The ShKT domain-containing protein of Haemonchus posed a problem of mixed chemistry. Its helices and adjoining loops displayed aromatic rings, which favor burial, beside charged side chains, which need water or a polar partner. A binder, here a nanobody, had to accommodate both.

Target sequence: MFFYIVCALVLINAFTSEAEPCVDKAAETKAGERFCEYMQTPQAADNEPPCITPNYHAIAKEYCAKSCGLCE

Starting nanobody: QVQLQESGGGLVQPGGSLRLSCAASGRTSSIDLMSWFRQAPGKEREFVATAGSGGGSGFYADSVQGRFTVSRDNAKNTVYLQMNSLKPEDTAVYYCAIFLSDSSGRYFDYWGQGTQVTVSS

The two are predicted to dock like this:
Amino acid sequence: MFFYIVCALVLINAFTSEAEPCVDKAAETKAGERFCEYMQTPQAADNEPPCITPNYHAIAKEYCAKSCGLCE
Amino acid sequence: QVQLQESGGGLVQPGGSLRLSCAASGRTSSIDLMSWFRQAPGKEREFVATAGSGGGSGFYADSVQGRFTVSRDNAKNTVYLQMNSLKPEDTAVYYCAIFLSDSSGRYFDYWGQGTQVTVSS
């Protein structure tokens, strides 16, 4: 009884990966919310938003993951 | 257009403090965000802090939270970065950037030339 319960709990944990919450870390402040809006906004020079550009990708993934659609 | 001038960089010992300033000039109405970024040699540019036009708390990178404070003087179109408890890892060129959008729904970013901060014994 006890051994099977422990094994079942371990197997459940092995199948359920710990997922990062899909959130914008920046959105805890108004300045951060506006920052994530700019990450989604096409840049005038090349019509691509920072969410998908190499120079901003790490920043967008870390702080604006929900807004940029970069949650995993 | 908009010109940005950073100042206040320099050499400081670990644990020390510096205050960076960035003054925006030119066509400065409607500046939404004034931000700080930094880039160490051989590394990607990283976000440091952002101040919004309406006051309130700024937004900070995790690596500087609690040590750096961003503030903004809208009358002077100037953003400040108070850097306390400086570490060697804070050594970088610090760039000021501003973000604004036009009526077409596109944004513009303007960047300063950068100011060097070196934290070393």

Numbering is sequential along each chain, not by an antibody scheme. All structures and outcomes here were predicted by a model, and none was checked by experiment.

At the start, the nanobody's first binding loop, CDR1, met target Arg34, Phe35 and Tyr38. CDR2 lay against target Ala26, Gly32, Phe35 and Tyr63, while CDR3 covered target Tyr38 and the loop beyond it. Framework residues added nonpolar contacts and a salt bridge. Each mutant was made from the incumbent, the best design so far, and compared with it.

## Mutant 1

Leu33→Tyr in CDR1 came with Phe99→Glu and Phe108→His in CDR3, and computed binding went down sharply. Binder Leu33 had rested against target Arg34, Phe35 and Tyr38, Phe99 against target Tyr38, and Phe108 against target Ala44. The mutant could not be placed reliably, so its contacts were unknown. Putting a charge where a ring had been may have been costly. The starting design remained the incumbent.

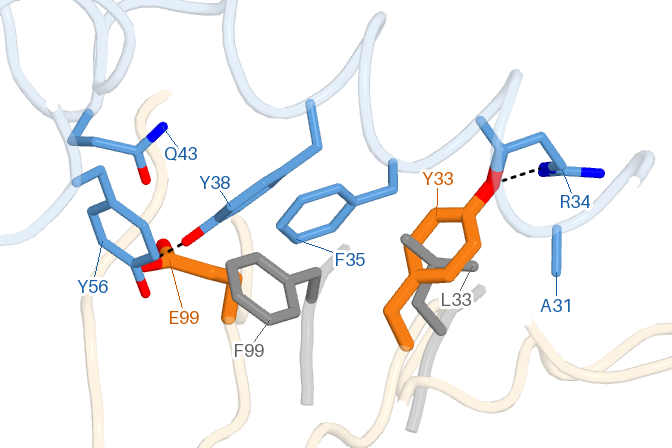
Leu33→Tyr and Phe99→Glu are shown near target Phe35, Tyr38 and Tyr56, with old side chains gray, new ones orange and target residues blue. Only one of the repeated predictions is pictured each time, with dashes for its possible hydrogen bonds; only those that persist from model to model count as bonds in the text.

## Mutant 2

With Asp32→Glu in CDR1, Gly52→Lys in CDR2 and Phe108→Trp in CDR3, computed binding fell steeply. Binder Asp32 had formed a salt bridge with target Arg34 and a hydrogen bond with target Tyr38, while Gly52 had grazed target Ala31. Every replacement added bulk, so crowding was plausible, but no dependable structure emerged to confirm it.

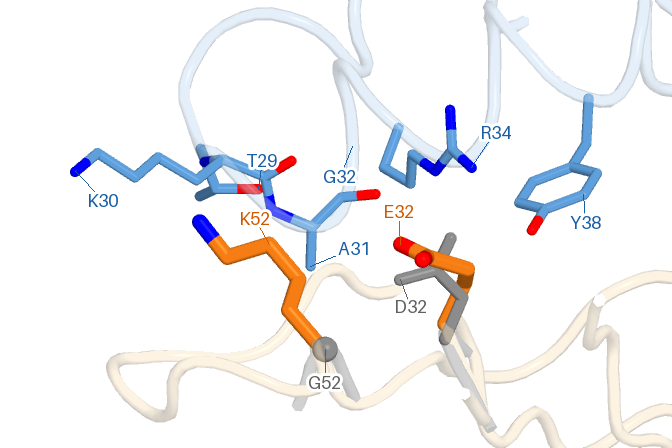
Asp32→Glu and Gly52→Lys are laid onto the earlier pose beside target Ala31, Arg34 and Tyr38.

## Mutant 3

Ser57→Gln and Phe59→Trp in CDR2, plus Leu100→Ile in CDR3, sent computed binding far down. Binder Ser57 and Leu100 had only brushed the target, whereas Phe59 had nestled among target Ala26, Gly32, Phe35 and Tyr63. Tryptophan may have been too large for that space, though the mutant's placement was uncertain.

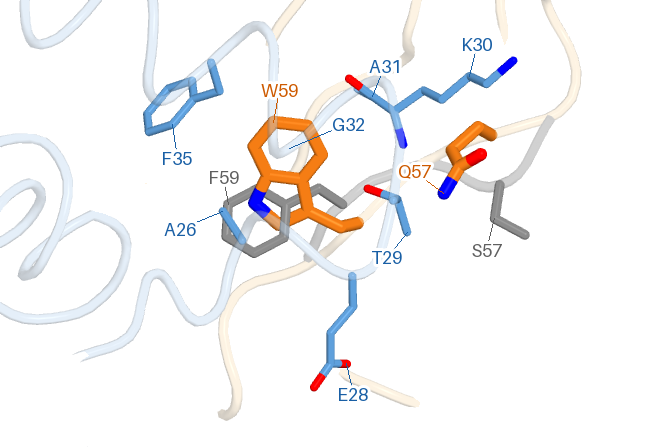
Phe59→Trp and Ser57→Gln are overlaid on the earlier pose near target Ala26, Thr29 and Phe35.

## Mutant 4

After Phe59→Gly in CDR2 and Gly105→Val and Asp109→Ala in CDR3, computed binding dropped heavily. The binder lost the ring at 59 and the carboxylate that had hydrogen-bonded to target Gln43 and Tyr56. Valine also added bulk where glycine had skimmed target Thr41 and Pro42. Any of these might explain why no credible complex was predicted.

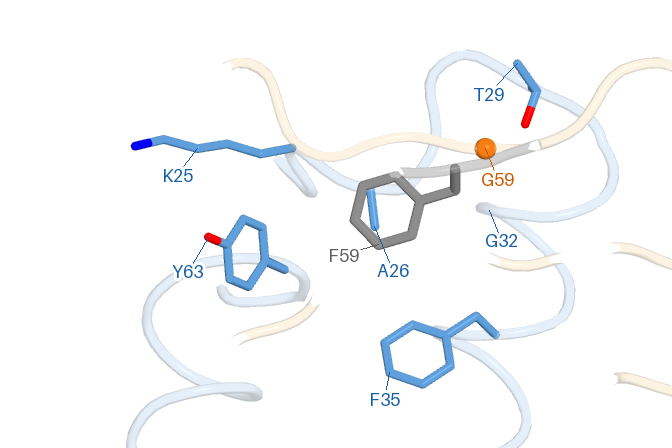
Phe59→Gly is shown among target Ala26, Gly32, Phe35 and Tyr63.

## Mutant 5

Leu33→Met in CDR1 came with Ser101→Arg and Tyr107→Phe in CDR3, and computed binding went up. Binder Ser101 had made a backbone hydrogen bond with target Tyr38. The longer arginine lay against that ring, formed a salt bridge with target Glu37 and hydrogen-bonded to target Thr41, although it approached the like charge of target Arg34.

Binder Phe107 kept most of the tyrosine's packing and its backbone hydrogen bonds with target Pro42 and Ala44, which need no side-chain hydroxyl, and it also reached target Tyr56. Binder Met33 added contact with target Ala31, while Asp109 lost its bond to target Gln43. The new salt bridge was a plausible source of the gain, but no replacement was tested alone. All three passed into the new incumbent.

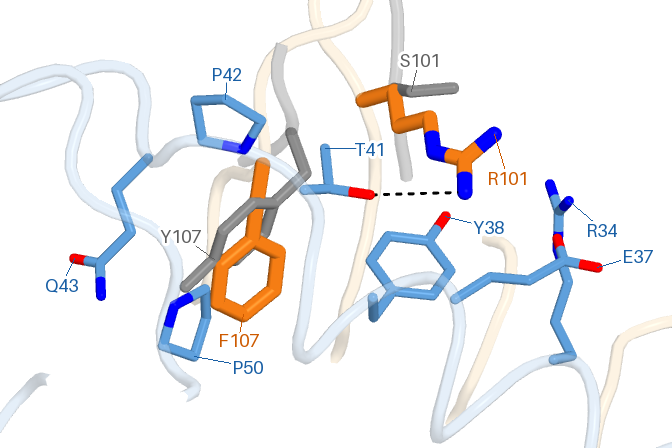
Tyr107→Phe and Ser101→Arg appear with target Glu37, Tyr38, Thr41 and Pro42.

## Mutant 6

Combining Thr50→Gly and Phe59→Arg in CDR2 with Arg106→Gln in CDR3 brought computed binding far down. Binder Thr50 had lightly touched target Ala31 and Phe35, both also contacted by Phe59, and Arg106 had leaned on target Ala44. No reliable arrangement was found. A charged arginine probably suited the ring's largely nonpolar surroundings poorly.

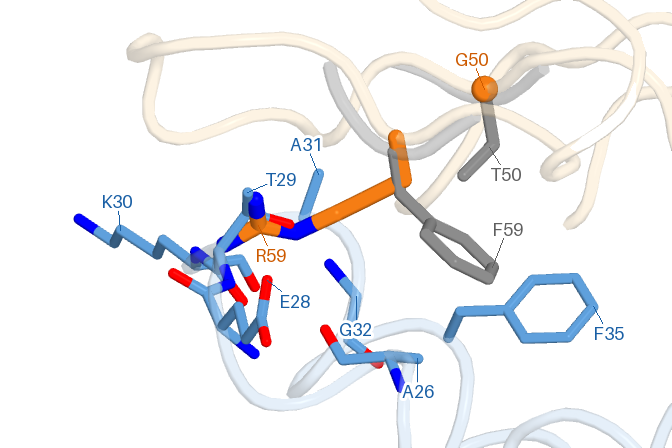
Phe59→Arg and Thr50→Gly are laid onto the earlier pose near target Ala31, Gly32 and Phe35.

## Mutant 7

Phe59→Arg returned, now with Arg106→Lys and Phe108→Trp in CDR3, and computed binding went down sharply. Both original CDR3 residues had touched target Ala44, and the new contacts could not be resolved. A second loss involving binder Arg59 strengthened the suspicion against it without isolating its effect.

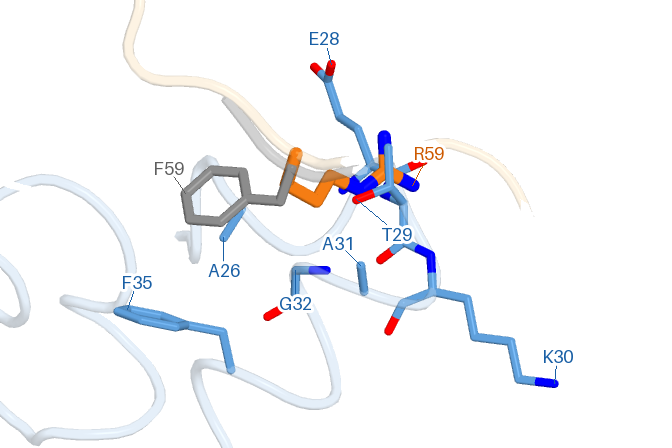
Phe59→Arg is overlaid on the earlier pose beside target Ala26, Gly32 and Phe35.

## Mutant 8

With Met33→Leu in CDR1 and Ser53→Pro and Gly58→Pro in CDR2, computed binding rose. The restored binder Leu33 held target Arg34, Phe35 and Tyr38 but gave up Ala31. Binder Pro53, like the serine, made no lasting contact, while Pro58 made a backbone hydrogen bond with target Thr29, which glycine had only grazed.

Nearby packing changed too. Binder Ser57 settled against target Thr29, Thr50 against target Ala31, and framework Phe37 against target Phe35, while binder Phe59 left target Ala31. Proline restricts the backbone, so the pair may have steadied CDR2 in a shape that fitted, although the leucine could also have contributed. This mutant became the incumbent, retaining Arg101 and Phe107.

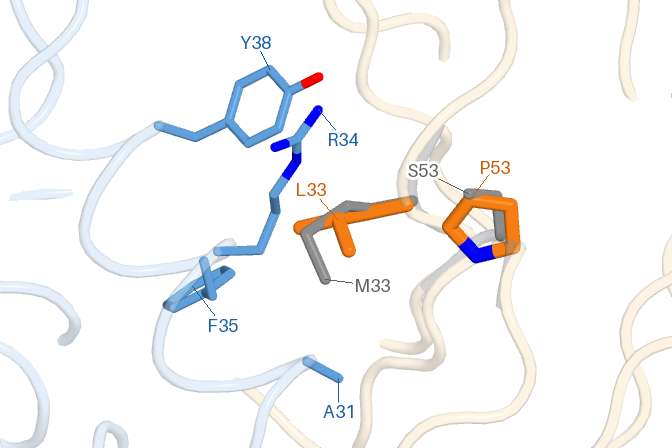
Met33→Leu and Ser53→Pro are shown with target Ala31, Arg34, Phe35 and Tyr38.

## Mutant 9

Pro58→Gly in CDR2, with Phe99→Arg and Asp109→Gly in CDR3, drove computed binding far down. Binder Phe99 had sat among target Phe35, Tyr38, Met39 and Tyr56. In a shifted complex, the arginine instead touched target Pro50 and hydrogen-bonded to target Thr53 and the Glu48 backbone. The glycines lost the bonds to target Thr29 and Tyr56, and binder Asp32 lost its salt bridge. The new polar contacts apparently could not repay these losses.

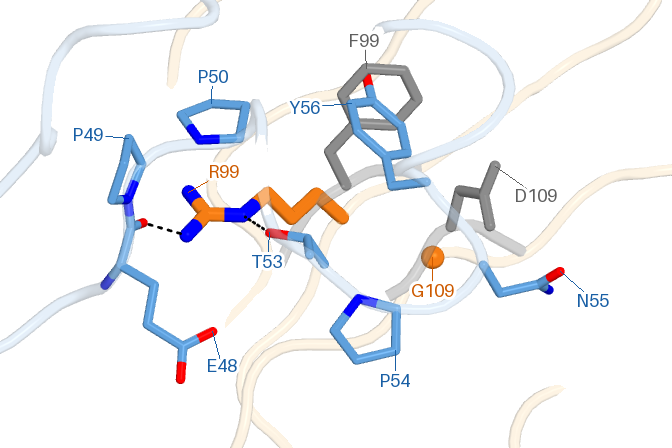
Phe99→Arg and Asp109→Gly appear near target Glu48, Pro50, Thr53 and Tyr56, with the old binder laid onto the new pose.

## Mutant 10

When Leu33→Met in CDR1 accompanied Pro58→Gly and Phe99→Arg, computed binding fell steeply. No trustworthy complex emerged, even with binder Asp109 intact. Because Met33 and Gly58 had coexisted in an earlier incumbent, suspicion fell mainly on arginine replacing the ring that had met the target's aromatic cluster.

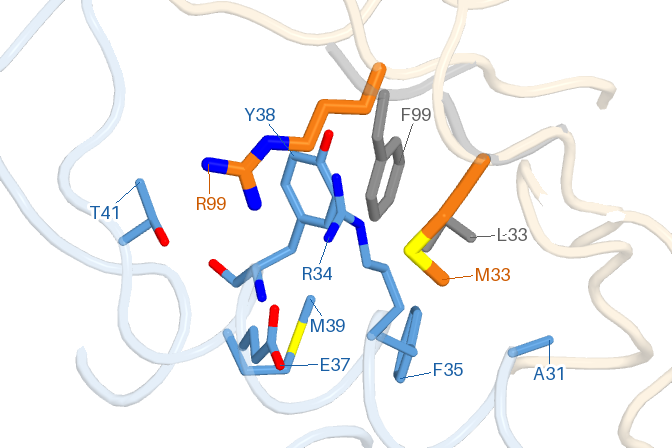
Phe99→Arg and Leu33→Met are laid onto the earlier pose near target Phe35, Tyr38 and Met39.

## Mutant 11

Leu33→Ser in CDR1 joined Leu100→Phe and Arg106→Val in CDR3, and computed binding went down by a wide margin. Binder Ser33 only brushed target Tyr38, where leucine had covered target Arg34, Phe35 and Tyr38. Binder Phe100 found no stable partner, Val106 kept target Ala44 but lost Pro42, and Pro58 lost its bond to target Thr29. Serine was probably too small and polar to stand in for leucine.

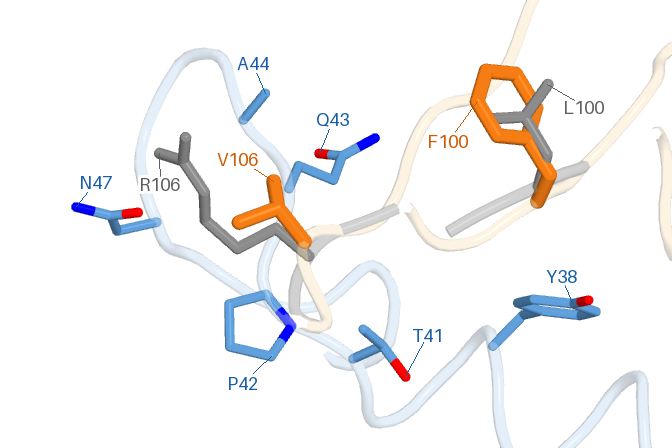
Arg106→Val and Leu100→Phe are shown with target Tyr38, Pro42 and Ala44.

## Mutant 12

Leu33→Ala, Ser57→Arg and Phe108→Tyr, one in each binding loop, took computed binding far down. Binder Ser57 had fitted against target Thr29, with backbone hydrogen bonds to it and to target Ala31. Arginine may have disturbed that close approach, while alanine removed most of the nonpolar bulk at 33. Without a reliable structure, these effects and that of the new hydroxyl at 108 remained conjecture.

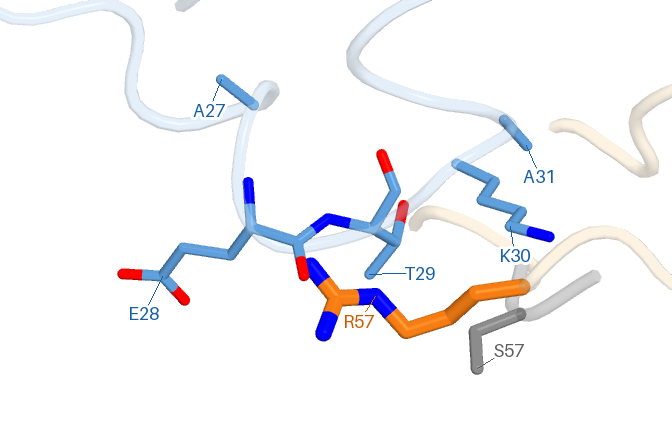
Ser57→Arg is overlaid on the earlier pose beside target Thr29, Lys30 and Ala31.

## Mutant 13

Following Thr50→Leu and Phe59→Val in CDR2 and Arg106→Trp in CDR3, computed binding dropped sharply. Binder Thr50 had touched target Ala31, Phe59 had spanned target Lys25, Ala26, Gly32 and Tyr63, and Arg106 had lain along target Pro42 and Ala44. The new geometry was uncertain, but valine, though nonpolar, probably lacked the ring's reach.

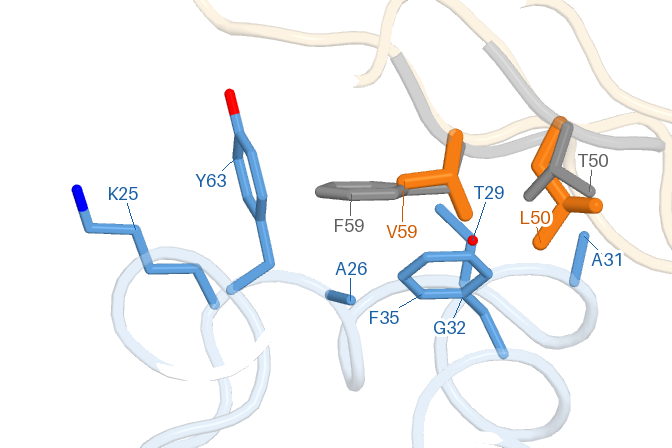
Phe59→Val and Thr50→Leu are laid onto the earlier pose near target Ala26, Ala31 and Tyr63.

## Mutant 14

Asp32→Trp in CDR1, Ala51→Leu in CDR2 and Phe107→His in CDR3 lowered computed binding greatly. Binder Trp32 lay against target Arg34, Phe35 and Tyr38 but lacked the aspartate's salt bridge and hydrogen bond. Binder His107 bonded to the backbone of target Thr41, yet lost target Tyr38 and the backbone pairing with target Pro42 and Ala44. Position 51 stayed marginal. The nanobody shifted and its Leu33 left target Arg34 and Tyr38, suggesting that the new contacts came at the expense of the overall fit.

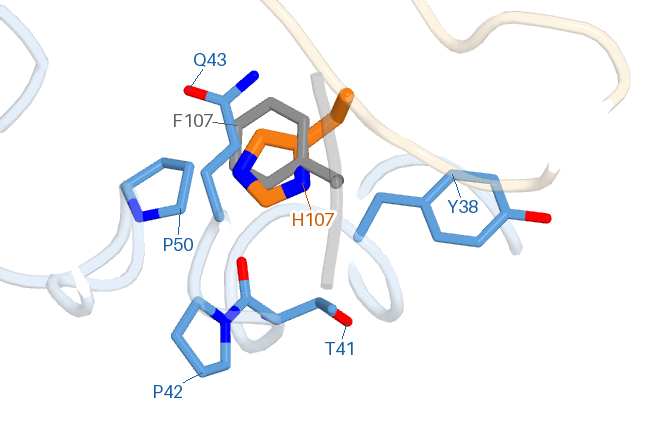
Phe107→His appears with target Tyr38, Thr41, Gln43 and Pro50.

## Mutant 15

With Asp32→Phe in CDR1, Thr50→Ile in CDR2 and Asp109→Glu in CDR3, computed binding went far down. Phenylalanine could not reproduce the charge pairing with target Arg34. Isoleucine may have crowded target Ala31, and the longer glutamate may have misaligned the bond to target Tyr56, but the complex was too uncertain to tell.

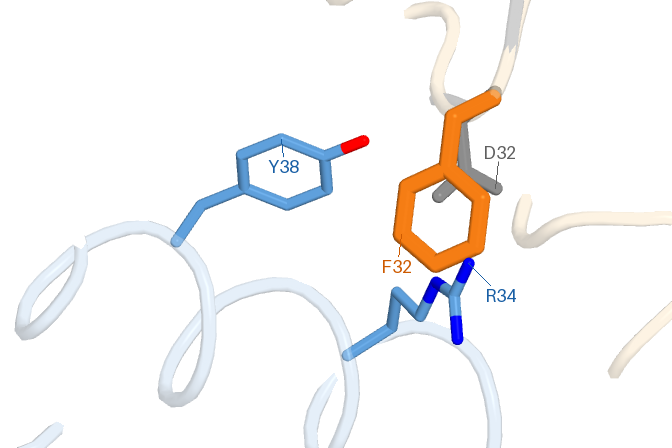
Asp32→Phe is overlaid on the earlier pose beside target Arg34 and Tyr38.

## Mutant 16

Thr50→Val in CDR2 came with Arg101→Glu and Arg106→Trp in CDR3, and computed binding fell heavily. Reversing the charge at binder position 101 probably turned attraction to target Glu37 into repulsion. The other replacements altered side chains that had met target Ala31, Pro42 and Ala44, and no convincing placement clarified their part. The incumbent stood.

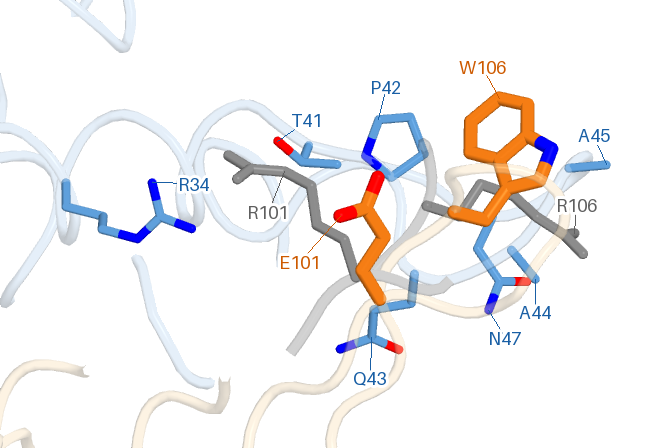
Arg106→Trp and Arg101→Glu are shown with target Arg34, Thr41, Pro42 and Ala44.

## What the predictions favored

The best design overall was mutant 8, which differed from the start by Ser53→Pro, Gly58→Pro, Ser101→Arg and Tyr107→Phe. Its computed binding was far above the starting design's, and its interface was predicted with moderate confidence.

Final nanobody: QVQLQESGGGLVQPGGSLRLSCAASGRTSSIDLMSWFRQAPGKEREFVATAGPGGGSPFYADSVQGRFTVSRDNAKNTVYLQMNSLKPEDTAVYYCAIFLRDSSGRFFDYWGQGTQVTVSS

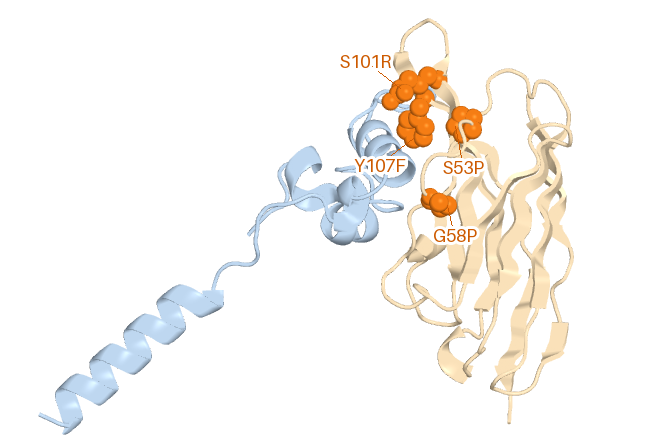
The whole final complex shows the target in pale blue and the binder in pale orange, with side chains that differ from the start as orange spheres.

Because replacements always came in groups, preferences at single positions were inferences. The predictions favored nonpolar cover for target Phe35, Tyr38, Tyr56 and Tyr63, supplied by binder Leu33, Phe59, Phe99 and Phe107 with framework Phe37, Phe47 and Trp111. Around that core they favored matched polar partners: binder Asp32 with target Arg34, Arg101 with target Glu37, Asp62 with target Lys25, and Asp109 with target Tyr56. They also favored close backbone contact, from binder position 107 to target Pro42 and Ala44, and from a proline-containing CDR2, with small residues at 50 and 57, to target Thr29 and Ala31.

The predictions argued against charging or resizing binder Phe59, charging Phe99, shrinking Leu33, or breaking the charge pairs at 32 and 101. Every mutant that altered binder Thr50, Arg106, Phe108 or Asp109 also lost computed binding, so even conservative replacements there called for caution.